Engineer: The target is a PH domain-containing protein from Actinoplanes.

Target sequence: MSIDRTSPSTPRCGWAVYYADRRIVVTSWYVETRAGRYPIADLDGVLRHLDFRHQGRGPRWMEIRAVYRGVDVLLFGTRDKADFERVRRALIRAVEINSSPLP

Starting minibinder: MLVASAKKITKKQYDKLAKELKGFEVYEDADLGRIIFFWRKNGKLVLINLIKKGKTYEVFVNTIPEDPKVTEKDLKKELKKAEKLVKKILKIN

This is the structural model for those sequences.
Amino acid sequence: MSIDRTSPSTPRCGWAVYYADRRIVVTSWYVETRAGRYPIADLDGVLRHLDFRHQGRGPRWMEIRAVYRGVDVLLFGTRDKADFERVRRALIRAVEINSSPLP
Amino acid sequence: MLVASAKKITKKQYDKLAKELKGFEVYEDADLGRIIFFWRKNGKLVLINLIKKGKTYEVFVNTIPEDPKVTEKDLKKELKKAEKLVKKILKIN
């Protein structure tokens, strides 16, 4: 039985925290939200960034969605652009680490 | 995950926490004014979050059960231990 890459890896390239706040923690292994844990390896393909504004003004709402085991899921939503960009970059980094063979 | 309520602290307390927690692994984002010290132990991830927002400073703790055998009771105990560590460093808040 082969070693599953969704398991914690060695300290050199494996486990790290890329972002954390009250709503979401992004690690190299998983994303933990209030809704649950999403192993990065189980997220299919492309993270989708959605940006909603009312007529170009007013409150802004931004979401990051992914496909998790065939189902579209919301990973993160916020009105704060700085938080959104940090979470987005952390998720991209986590996906990239999980898409590469060991360095 | 379990998340403790954020507590307001002074700049002096914020600086003291950042200094005393230097032995742990750290995630830092200067633009967001966040420093997060974290460690993994007994199937749990523990995080102490220091937040600077303008002239206000806050701290809170969160814990994540990484091992499916970790109970909610175990996680709550770990959260309280981390809160006690913060209080110890600040010498009664």

Analyst: Every structure and effect on binding here comes from computation, not experiment.

Engineer: The first mutant is K22S, at a binder loop lysine with no steady target contact. What is the expected outcome?

Analyst: Likely impaired relative to the starting design, which remains the incumbent. The mutant cannot be placed confidently on the target, and the contacts don't explain why.

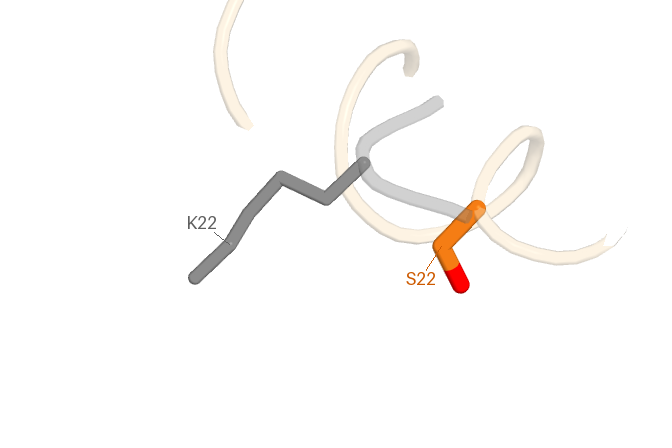
K22S, with no target residue near enough to draw; close-ups show old side chains gray, new ones orange and target residues blue. Only one of the repeated predictions is pictured each time, with dashes for its possible hydrogen bonds; the description keeps to bonds found in a majority of the models.

Engineer: Binder I48, in strand 4, also lacks a steady contact. How would you describe the impact of I48V?

Analyst: Negative, most likely. Again no reliable bound arrangement emerges. The smaller valine may support the binder's own fold less well.

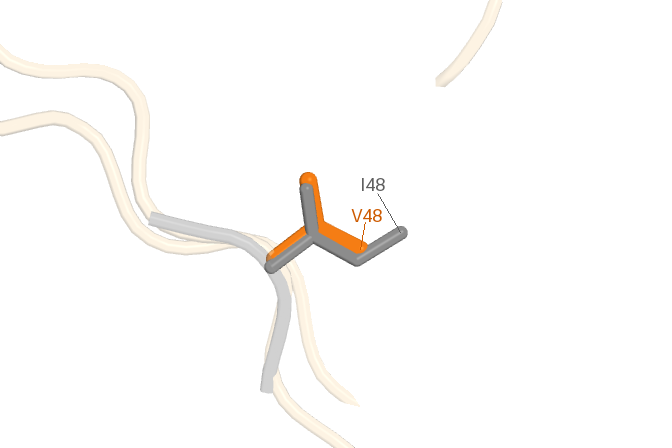
I48V, with no target residue in range.

Engineer: Binder F60 rests against target D21 and R22. Following F60M, how does binding compare?

Analyst: It is predicted to be comparable, so F60 stays. The binder shifts, but methionine touches the same pair, suggesting the ring is dispensable.

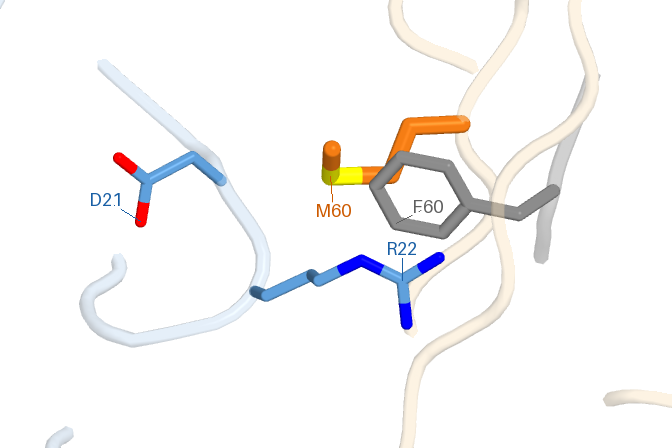
F60M beside target D21 and R22.

Engineer: Binder F38, in strand 3, packs against target W15 and V17. Tell me whether F38Y compromises binding.

Analyst: It doesn't; predicted binding strengthens greatly, and this becomes the incumbent. Tyrosine keeps both contacts and hydrogen-bonds to the backbone of target V17. Its hydroxyl probably adds a polar anchor without sacrificing the ring's packing.

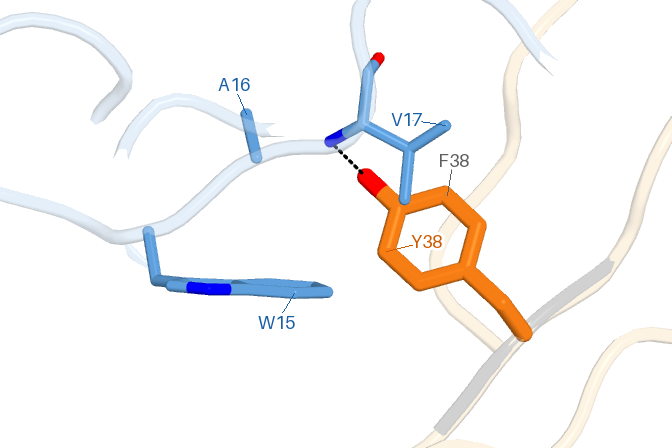
F38Y with target W15, A16 and V17.

Engineer: Binder F60 now leans on just target R22. Does F60D help or hurt?

Analyst: It helps in the model and is carried forward. Aspartate touches target D21 and R22 and hydrogen-bonds to the R22 backbone. That bond, which neither phenylalanine nor methionine side chains offer, may outweigh repulsion from D21. The binder also shifts, bringing its L2 against target I24 and T33.

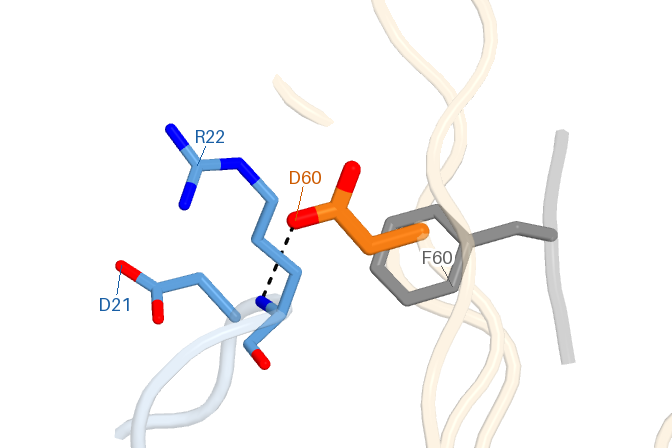
F60D next to target D21 and R22.

Engineer: Binder R34 touches target Y19, forms a salt bridge with D83 and sits near R86. What do you expect from R34L?

Analyst: Likely improved binding, making this the new incumbent. Leucine loses the bridge but keeps the Y19 contact, and binder L32 gains a backbone hydrogen bond to target R86. Removing a positive charge beside R86 plausibly repays the loss.

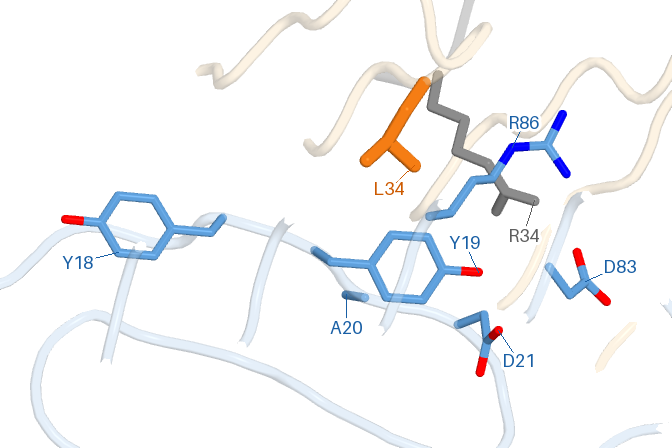
R34L among target Y19, D83, R86 and their neighbors.

Engineer: Binder A4 lies against target R22. What impact does A4I have?

Analyst: Strongly negative, most likely. Isoleucine makes no steady contact, and binder M1 and L2 lose contacts too. The branched side chain may be too bulky for this stretch to lie against the target.

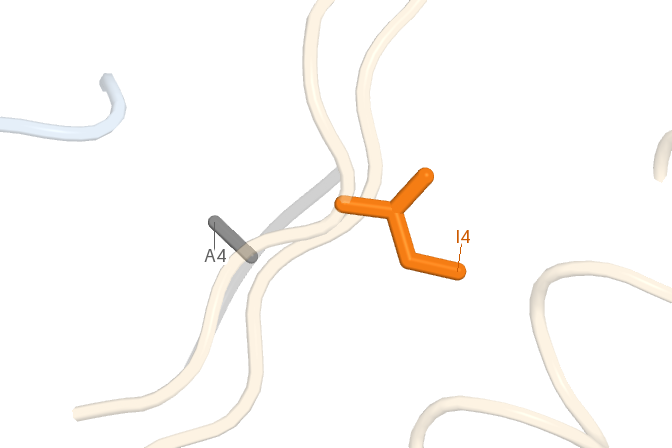
A4I, with no target residue close enough to show.

Engineer: Next are M1G, Y14A and N49A together. Binder M1 hydrogen-bonds through its backbone to target E32, Y14 has no steady contact, and N49 touches target A20. How does this mutant compare?

Analyst: It is predicted to bind better than the incumbent, and all three changes are kept. The residues' own contacts persist, while binder K53 regains a salt bridge with target D80. Alanine may suit the nonpolar A20 better than asparagine does, but this mutant cannot apportion credit.

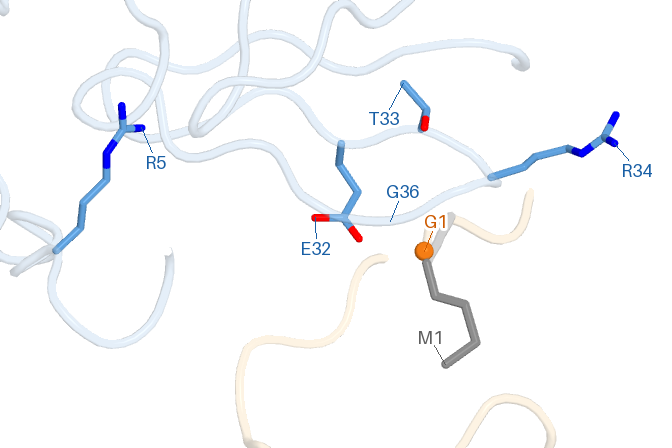
M1G with target E32 and nearby R5, T33, R34 and G36.

Engineer: Binder L32 contacts target R86 and R89, with that backbone bond to R86. Is binding compromised by L32D?

Analyst: No, predicted binding is about unchanged, and leucine stays. Aspartate keeps the R86 contacts and forms a salt bridge with target R89, but binder D29 loses its own. One bridge seems simply to replace another.

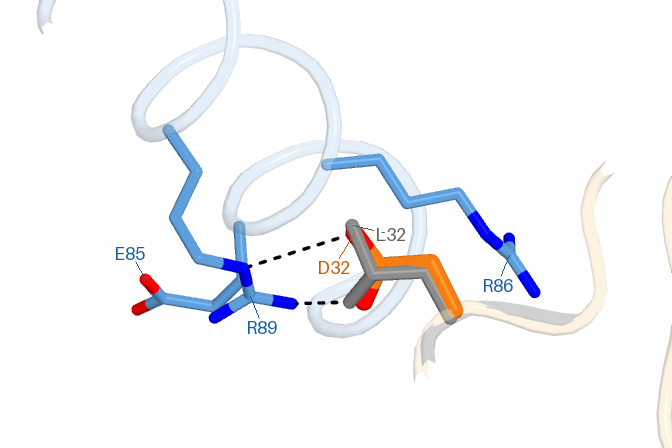
L32D near target E85, R86 and R89.

Engineer: Now S5N, L32V and I51P. Binder S5 grazes target R22, L32 is as before, and I51 packs against target D21 and R86. Do they help or hurt?

Analyst: They hurt badly in the prediction. N5 has no steady contact, V32 loses target R89, and P51 only brushes R86. Proline could disrupt strand 4, though the changes aren't tested separately.

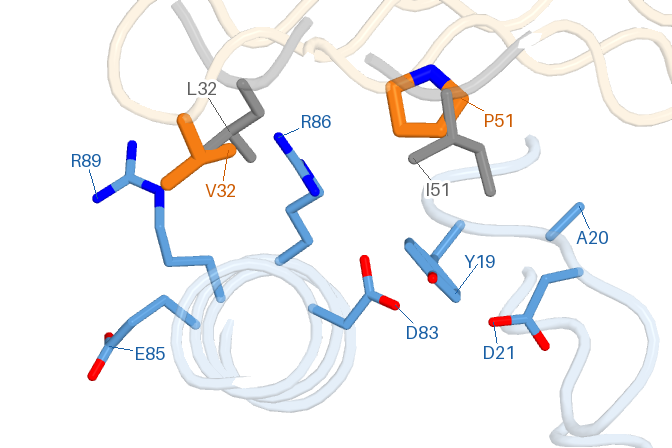
L32V and I51P with target residues including D21, R86 and R89.

Engineer: Consider L2Q, P65V and E66F. Binder L2 packs against target I24, E32, T33 and R34 and pairs backbones with T33. Binder P65 makes a backbone hydrogen bond to target R37, and E66 skims target W15 and Y30. What is the expected result?

Analyst: Likely much impaired relative to the incumbent. Q2 keeps only target E32 and bonds to the D21 backbone, V65 adds a backbone bond to Y30, and F66 meets W15. Meanwhile, binder I36 loses target A20 and binder Y38 loses W15. The new contacts may come at the expense of central packing, with no single change clearly responsible.

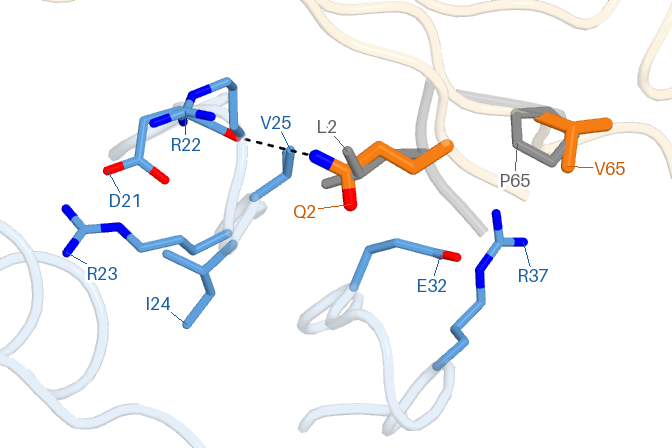
L2Q and P65V with target residues including D21, I24, E32 and R37.

Engineer: Binder D29 forms a salt bridge with target R89. How would you describe the impact of D29K?

Analyst: Severely negative, most likely, with no confident placement on the target. Reversing the charge presumably turns attraction into repulsion beside an arginine-rich helix.

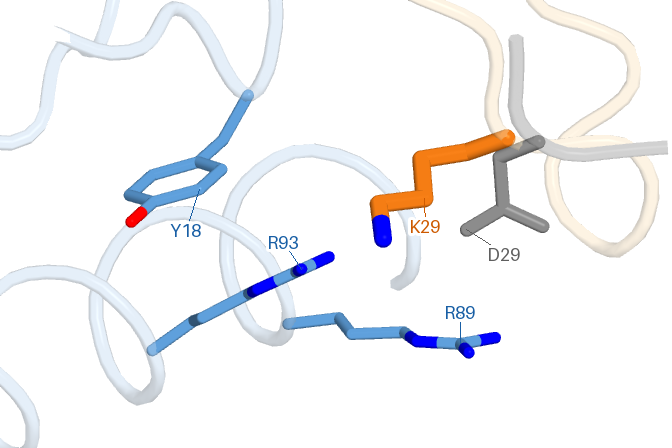
D29K with target Y18, R89 and R93.

Engineer: Binder L47 sits against target V25. Following L47Q, how does the binder fare?

Analyst: It is expected to bind worse than the incumbent. Glutamine reaches target V17 and A20 as well as V25, but all are nonpolar, so its amide is probably buried without a partner.

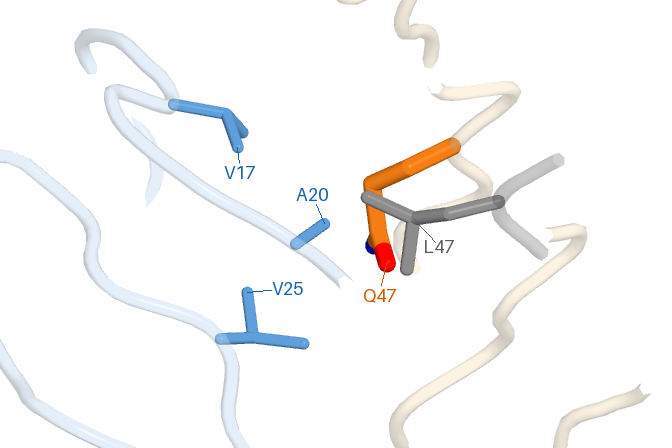
L47Q facing target V17, A20 and V25.

Engineer: Take L2Q with L45A and I64E. Binder L2 has the contacts already described, L45 touches target W15, and I64 touches target V25 and E32. Tell me whether binding suffers.

Analyst: No, modelled binding is about level, so the incumbent stands. Q2 has no steady contact, and A45 still touches target W15. E64 keeps target V25 and hydrogen-bonds to Y30, but approaches the like-charged E32. Gains and losses may cancel, and L2Q evidently isn't always ruinous.

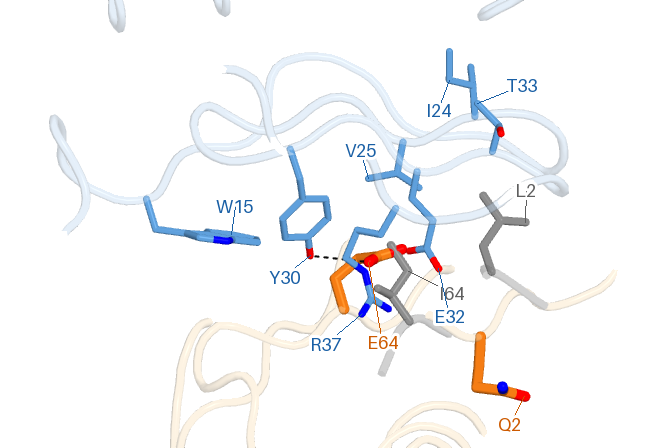
I64E and L2Q with target residues including V25, Y30, E32 and T33.

Engineer: What about S5T, I36L and Y38N? Binder S5 grazes target R22, I36 packs against target V17, Y19 and A20, and Y38 against target W15 and V17. Help or hurt?

Analyst: They are predicted to hurt greatly. T5 makes no steady contact, L36 trades target A20 for Y18, and N38 hardly reaches W15 or V17. Losing the aromatic ring is a plausible cause, though it isn't isolated.

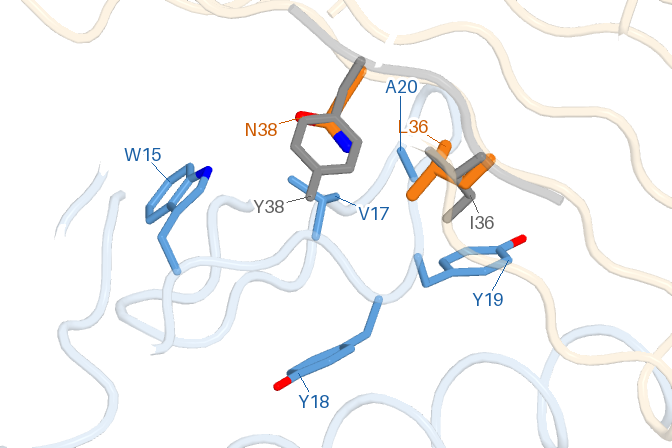
I36L and Y38N against target W15, V17, Y18, Y19 and A20.

Engineer: Binder G1 hydrogen-bonds through its backbone to target E32. What outcome do you expect for G1M?

Analyst: Likely comparable to the incumbent, so glycine stays. Methionine makes the same bond, which needs no particular side chain. This suggests the earlier triple change owed its gain to Y14A, N49A or both.

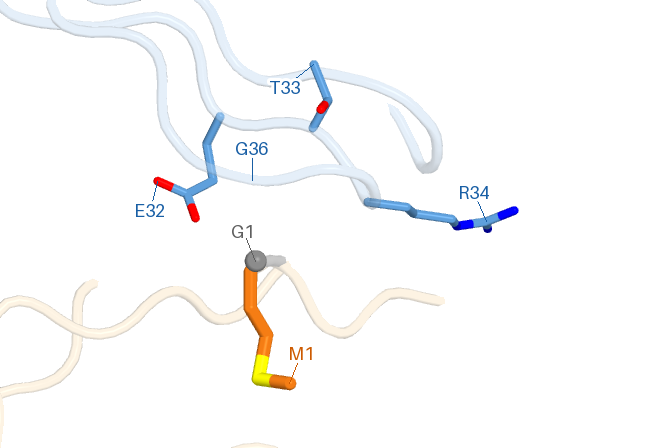
G1M beside target E32, T33, R34 and G36.

Engineer: Binder K52 makes a backbone hydrogen bond to target R86. What is the impact of K52L?

Analyst: Negligible, most likely, and lysine stays. Leucine preserves the bond, so the backbone appears to matter more than the side chain here.

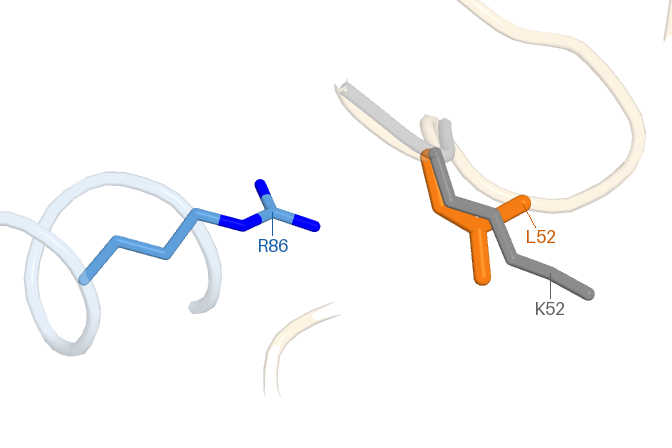
K52L beside target R86.

Engineer: Which design is best overall?

Analyst: The one carrying M1G, Y14A, R34L, F38Y, N49A and F60D. It is predicted to bind far better than the start, with a confidently modelled interface.

Its sequence: GLVASAKKITKKQADKLAKELKGFEVYEDADLGLIIFYWRKNGKLVLIALIKKGKTYEVDVNTIPEDPKVTEKDLKKELKKAEKLVKKILKIN

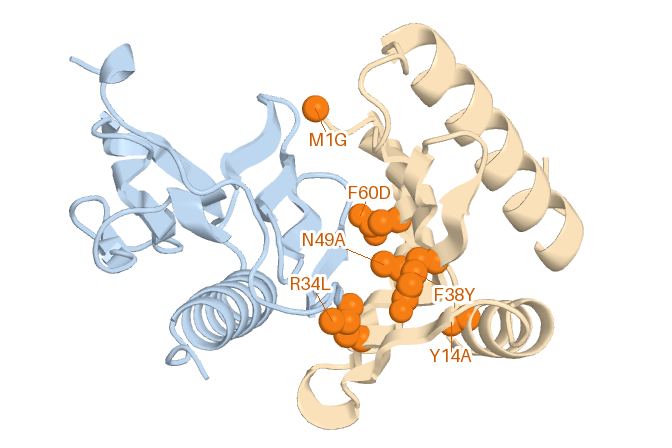
The final complex, with the target pale blue, the binder pale orange and side chains that differ from the start as orange spheres.

Engineer: What does this target want from a binder?

Analyst: The predictions favor nonpolar packing across target W15, V17, Y19, A20 and V25, supplied by binder Y38, L34, I36, A49 and L47. Tyrosine at 38 brings the largest gain, although its hydrogen bond isn't evident in the final model.

Around that patch, they favor a small residue at binder position 4 against target R22, aspartate at 60 to bond with the R22 backbone, and an acid at 29 facing target R89. Binder positions 1 and 52 contribute through their backbones and tolerate the swaps tried, as does 32 with aspartate.

They disfavor bulk at binder position 4, positive charge at 29 or 34, and a polar amide at 47. Proline at 51 and losing the ring at 38 are suspect, though seen only in combinations. Binder K22 and I48 are best retained, despite making no steady contact with the target.